# Designing a nanobody against a polymer-forming cytoskeletal protein

The target, a polymer-forming cytoskeletal protein from Planctomycetota: MAENSGGNTVIGSDASFKGEITFEGAMRVDGKFEGKIHSKGKLSLGRTAEIQAEVNAAHVTIEGGFRGQVSAQDRVEIAATARVQGDIRSTKLVVAEGATLVGNVNVSPDALKGSAPVNPQQPRPPEPPRR

The starting nanobody, numbered sequentially along its chain: QVQLQESGGGVVGPGGSLRLACAFSGRTSSILLAAWFRQTPGEERDFVAAINWNDGSTSYGDFVEGRFTITRDNAKNTVNLQMNFLKPEDTADYYCAAFVLSSRGTLELYWGQGTQVTVSS

Folding the sequences together gives this model.
Amino acid sequence: MAENSGGNTVIGSDASFKGEITFEGAMRVDGKFEGKIHSKGKLSLGRTAEIQAEVNAAHVTIEGGFRGQVSAQDRVEIAATARVQGDIRSTKLVVAEGATLVGNVNVSPDALKGSAPVNPQQPRPPEPPRR
Amino acid sequence: QVQLQESGGGVVGPGGSLRLACAFSGRTSSILLAAWFRQTPGEERDFVAAINWNDGSTSYGDFVEGRFTITRDNAKNTVNLQMNFLKPEDTADYYCAAFVLSSRGTLELYWGQGTQVTVSS
Repeated sequence: MAENSGGNTVIGSDASFKGEITFEGAMRVDGKFEGKIHSKGKLSLGRTAEIQAEVNAAHVTIEGGFRGQVSAQDRVEIAATARVQGDIRSTKLVVAEGATLVGNVNVSPDALKGSAPVNPQQPRPPEPPRR
Repeated sequence: QVQLQESGGGVVGPGGSLRLACAFSGRTSSILLAAWFRQTPGEERDFVAAINWNDGSTSYGDFVEGRFTITRDNAKNTVNLQMNFLKPEDTADYYCAAFVLSSRGTLELYWGQGTQVTVSS
């Protein structure tokens, strides 16, 4: 007997997922996601989140599990419940007592200089046809 | 709330083609990403393809090797998976999925019920 139907959460699959989400404004994630997330706004990873991703945003708040890379233009906040493994680049970082953070941290006024969008594989849409 | 319904599965010989469709209904304006997965009995679901709802960019599982193409039809609120050069190892239940931004600003994942693809000689 298989699991119940998938509802509003990611089924616990170990399959590789390489999708990209682009979003403006604010978004909160409370489930599982793997891939890339791009925004000029705020990303909040809730306490129940399990995220494996490359994240670019203005503000990132992490309360749950995260593996991968975060580049936040303005700030990263890591809550006491967070379990973070990977790299963080931001101009500001706040880490609450109790958080787990393992990896490389680059926090400075210049942290995001030289980390332009990955140009060998920029996340651009397909080139428009010639007029 | 978003509902997903797959169609287009069936039986085809090796080297053949099938086109799967996933119809979305409900709050479809909140879809951020649509995807296809597949599953064989006793195994975990494998990622097949995804399409970004904003800019249309696509990604594929390594095993696809250029044989499958995911596209979106805005007029019908559907996502299609064109599968060419099918092999027996492509036999599986195929599921569509959507990442949807809820009215509360929370990312949610919805699954369809699946459609069977069988590739046999």

Every structure and effect on binding described here was computed, not measured.

1. Predicted binding after S57G and L109A was weaker. The binder's S57, in CDR2, had grazed target E20, and L109, in CDR3, had rested against target V10. Both replacements trimmed side chains, but the variant could not be placed reliably, leaving the cause unclear. The starting design remained the template.

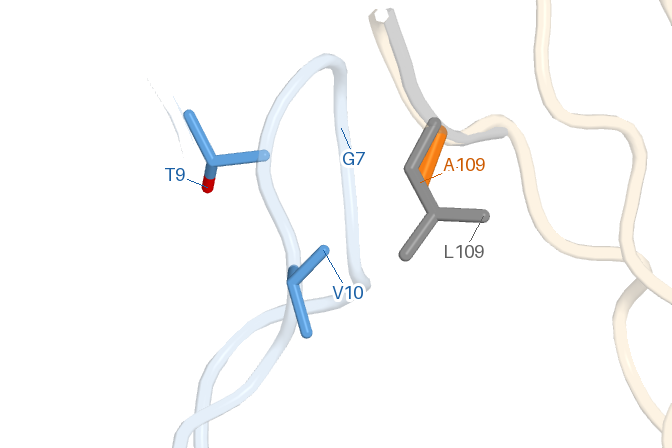
L109A overlaid on the template's pose, with the old side chain gray, the new one orange, and target G7, T9 and V10 blue. The close-ups each come from a single predicted structure, whose polar contacts are dashed; the discussion ignores those that don't recur across predictions.

2. Modeling suggested that, upon D55G and F99L, the binder gained affinity. In CDR3, leucine 99 kept phenylalanine's contact with target F17 but exchanged I21 for F33, perhaps fitting better between the aromatic rings. Binder L109 also reached F17, while F47 lost F17 and L107 lost I21. CDR2 position 55 gave up only a faint touch on target T22. Neither replacement could be credited alone, and both entered the template.

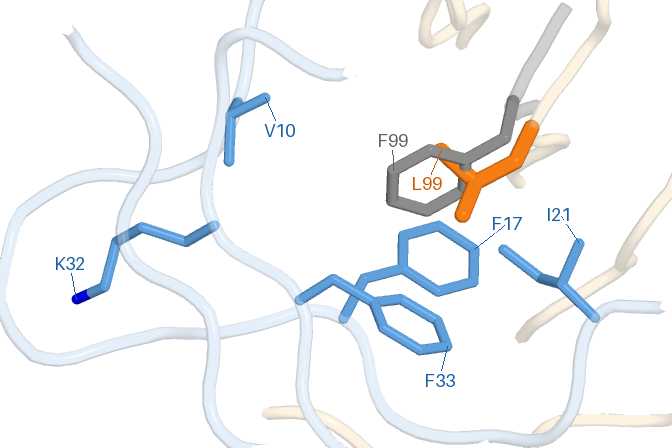
F99L beside target V10, F17, I21, K32 and F33.

3. With A35R and E108A, predicted binding deteriorated sharply. Binder A35, in CDR1, had lain against target F17, and E108, in CDR3, against target G6. No dependable pose emerged, though a long, charged arginine plausibly suited the snug nonpolar site poorly. The template was kept.

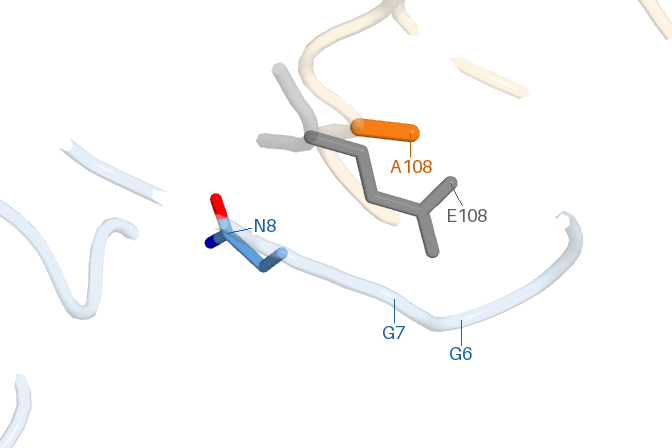
E108A overlaid on the template's pose, near target G6, G7 and N8.

4. S59G and Y110M left modeled binding far below the template's and were discarded. Binder S59, in CDR2, had hydrogen-bonded to the backbone of target K18, whereas CDR3's Y110 had only brushed target S5. Losing the serine hydroxyl or loosening the backbone with glycine might have mattered, but the variant's position was too uncertain to tell.

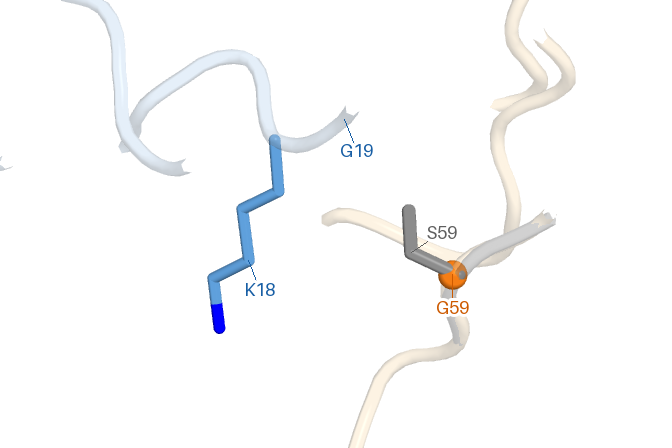
S59G overlaid on the template's pose, near target K18 and G19.

5. As a result of L107S and E108T, predicted affinity fell steeply, and the template stood. In CDR3, L107 had nestled against target M27 and V29 and formed a backbone-to-backbone hydrogen bond with R28, while E108 had touched target G6. Serine could in principle keep that bond but would cover much less nonpolar surface. Without a trustworthy pose, this remained an inference.

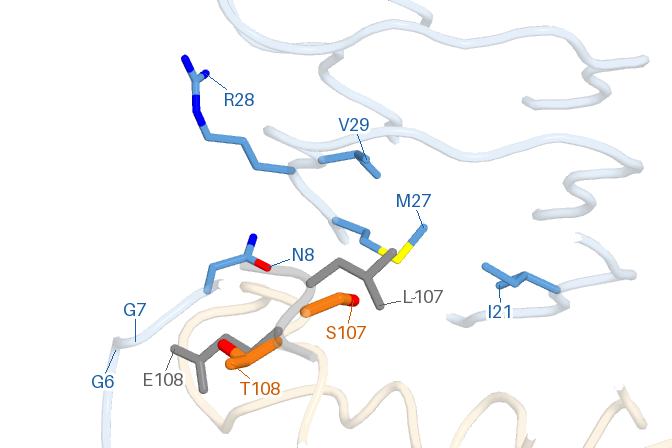
L107S and E108T overlaid on the template's pose, near target G6, G7, N8, I21, M27, R28 and V29.

6. Once L101Y and Y110W were introduced, the binder was expected to hold the target far more loosely. CDR3's L101 had leaned on target M27, and Y110 had skimmed target S5. The larger rings may have been hard to accommodate, although no convincing arrangement was found to show this. Neither was kept.

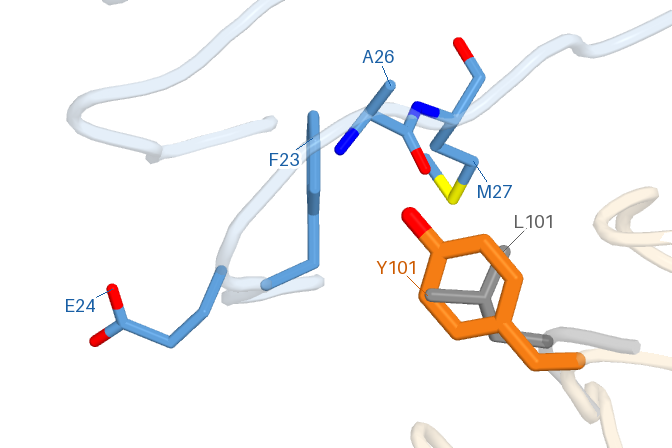
L101Y overlaid on the template's pose, near target F23, E24, A26 and M27.

7. Computed binding after S57R and G105Y was much weaker, so the template stayed. Binder S57 had hydrogen-bonded to target E20, and G105, in CDR3, had bonded backbone to backbone with target R28. Arginine might have paired with the glutamate, but any such benefit did not rescue this bulkier variant, which found no clear pose.

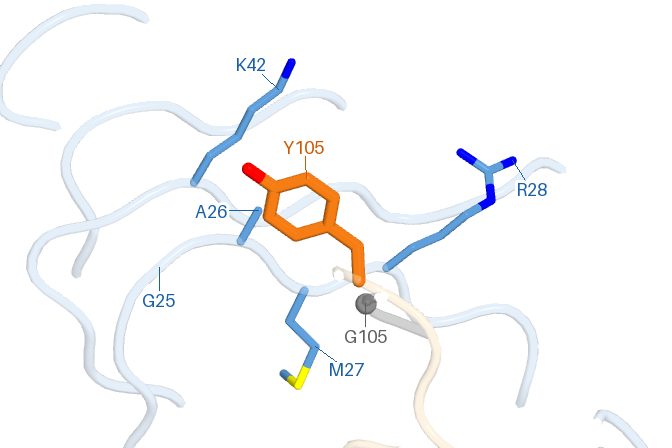
G105Y overlaid on the template's pose, near target G25, A26, M27, R28 and K42.

8. Modeling suggested that, upon S57H and L99T, the binder lost much of its affinity. The replacements removed the serine that bonded to target E20 and put a shorter, more polar residue where leucine had met target F17 and F33. Either could have hurt, and the new contacts were unresolved. The template was unchanged.

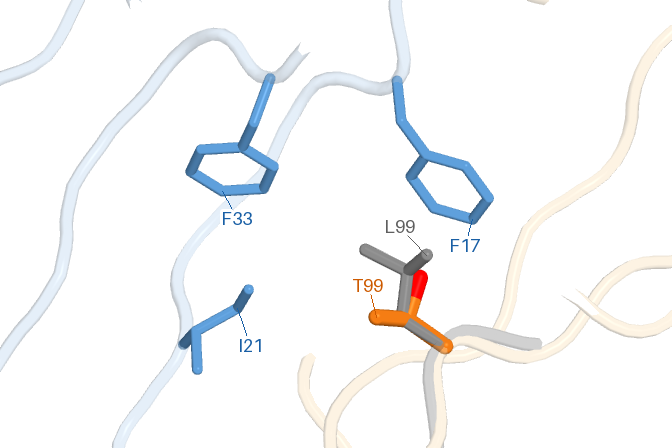
L99T overlaid on the template's pose, near target F17, I21 and F33.

9. With L99W and E108T, predicted binding deteriorated greatly, and the pair was dropped. Tryptophan may have crowded the space that binder L99 had filled beside target F17 and F33. The pose was unreliable, however, and the replacement of E108, which had contacted target G6, could also have been responsible.

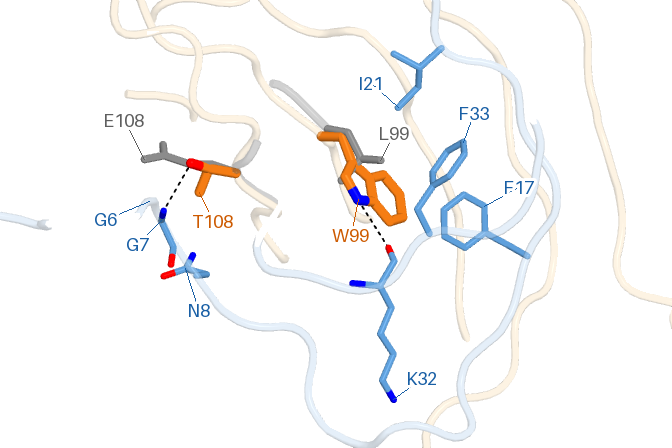
L99W and E108T with target G6, G7, N8, F17, I21, K32 and F33.

10. S59Y and L101H improved modeled binding over the template. Tyrosine 59 gave up serine's hydrogen bond to the target K18 backbone and lay along K18, G19 and E20, where glycine's lack of a side chain probably left room for a ring. Histidine 101 kept target M27, added F23 and hydrogen-bonded to the A26 backbone, a bond that leucine's side chain could not make. Binder L32 also gained contact with M27. Both replacements joined the template, their separate contributions unknown.

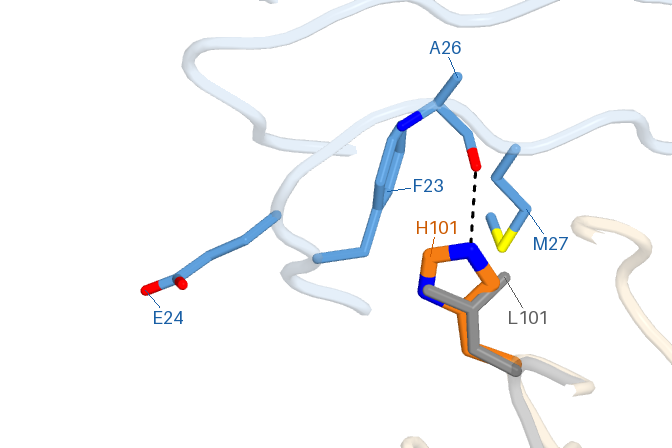
L101H beside target F23, E24, A26 and M27.

11. As a result of N52K and E108T, computed affinity decreased sharply. Binder N52, in CDR2, had hydrogen-bonded to the backbone of target E20, while E108 now only brushed target N8. Lysine probably could not reproduce the short amide's geometry, although no credible pose was available to check. The template was retained.

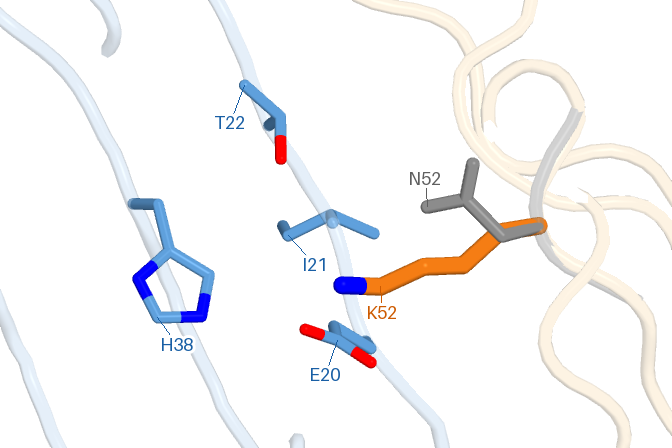
N52K overlaid on the template's pose, near target E20, I21, T22 and H38.

12. Once L99Y and G105S were made, the binder was predicted to grip far more loosely, and neither was carried forward. Binder L99 had sat among target I11, F17 and F33, and G105 had bonded to the target R28 backbone. Tyrosine's bulk and hydroxyl may have suited that nonpolar cluster poorly, but the variant could not be positioned with confidence.

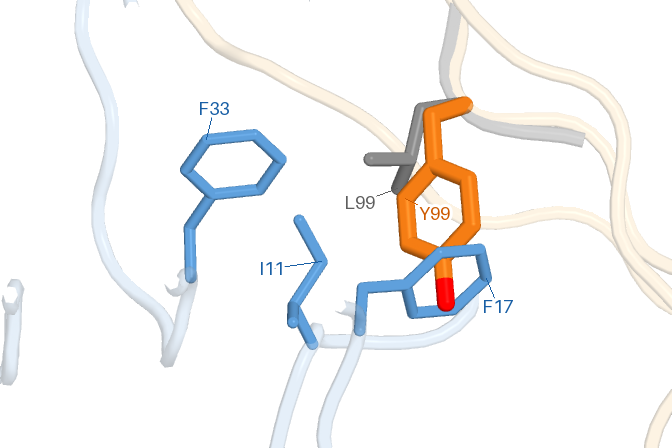
L99Y overlaid on the template's pose, near target I11, F17 and F33.

13. Predicted binding after L99F and L109W was much weaker, leaving the template in place. Both binder leucines had touched target I11 and F17, and L99 had also met F33. No reliable pose resulted. Phenylalanine had been tolerated at 99 in the starting design, so tryptophan, or two large rings competing for one patch, seemed a likelier cause than L99F alone.

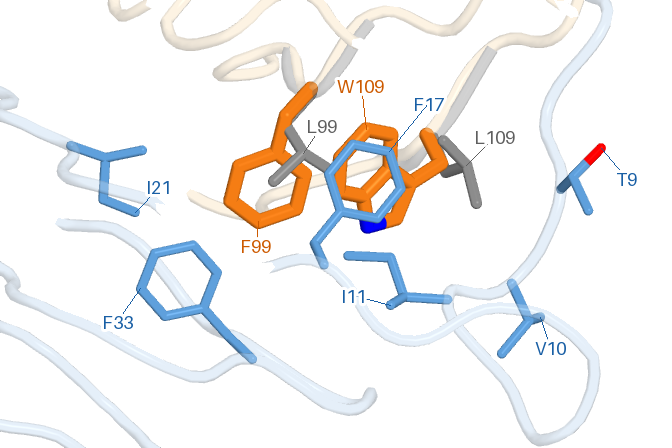
L109W and L99F overlaid on the template's pose, near target T9, V10, I11, F17, I21 and F33.

14. Modeling suggested that, upon G105N and L109S, the binder gained a great deal of affinity. Asparagine 105 preserved the backbone bond to target R28 and added contact with A26. Serine 109 lost target I11 but still touched F17, and binder framework residue W111 now reached F17 too. The smaller serine may have let tryptophan approach, though shrinking 109 had not sufficed in trial 1, where L109A accompanied S57G. Both replacements entered the template and shared the credit.

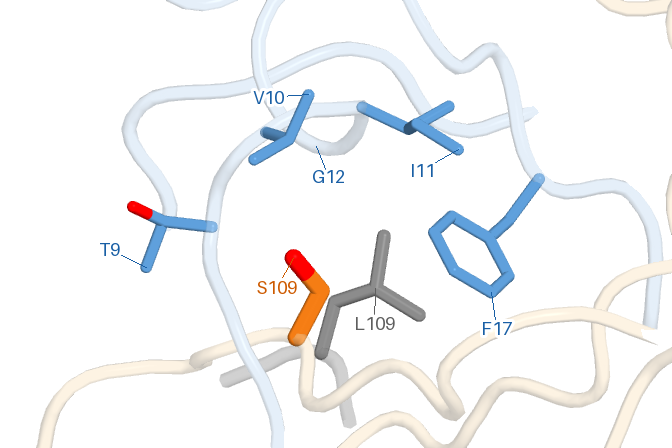
L109S beside target T9, V10, I11, G12 and F17.

15. With L33I and H101I, predicted binding deteriorated markedly. In CDR1, isoleucine 33 kept target G19 but traded F17 and I21 for F33. Isoleucine 101 kept target M27 but lost F23 and the A26 hydrogen bond. Binder L32 also lost target I21, F23 and M27. A new hydrogen bond from binder Y59 to target E20 apparently could not offset the lost packing, and both replacements were rejected.

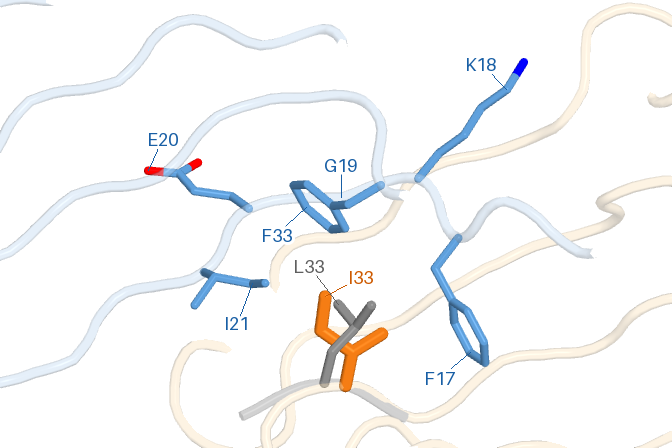
L33I beside target F17, K18, G19, E20, I21 and F33.

The best design came from trial 14 and carried D55G, S59Y, F99L, L101H, G105N and L109S. Its interface was modeled with confidence, and its predicted binding far exceeded that of the start.

Its sequence: QVQLQESGGGVVGPGGSLRLACAFSGRTSSILLAAWFRQTPGEERDFVAAINWNGGSTYYGDFVEGRFTITRDNAKNTVNLQMNFLKPEDTADYYCAALVHSSRNTLESYWGQGTQVTVSS

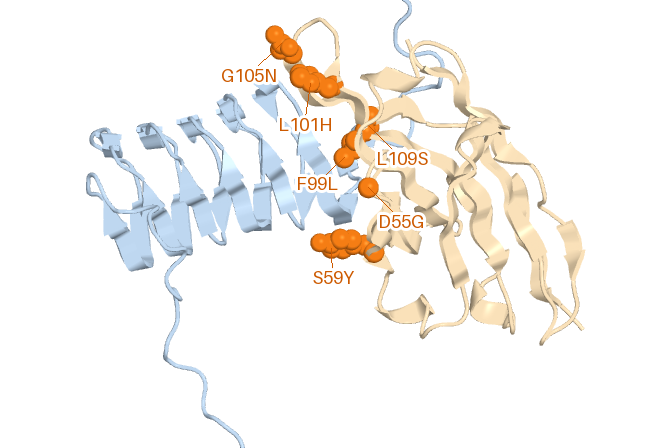
The final complex, with the target pale blue, the binder pale orange and the side chains that differ from the start as orange spheres.

The predictions favored a binder that surrounded target F17 with closely fitting, mostly nonpolar side chains: L33, A35, F37, A97, L99 and W111, with a small serine at 109. Binder L32 and L107 covered the neighboring hydrophobic surface of target I21, F23, M27 and V29. Hydrogen bonds accompanied this packing, from N52 and S57 to target E20, from H101 to the A26 backbone, and from the backbones of N105 and L107 to that of R28. A tyrosine at 59 suited the stretch at target K18 and G19.

The predictions disfavored variants with extra bulk or charge near target F17, threonine or aromatics in place of L99, a shortened L107, or isoleucines at 33 and 101. Every variant replacing N52, S57 or E108 also fared worse. Because all replacements came in pairs, these were cautions about combinations rather than verdicts on single residues.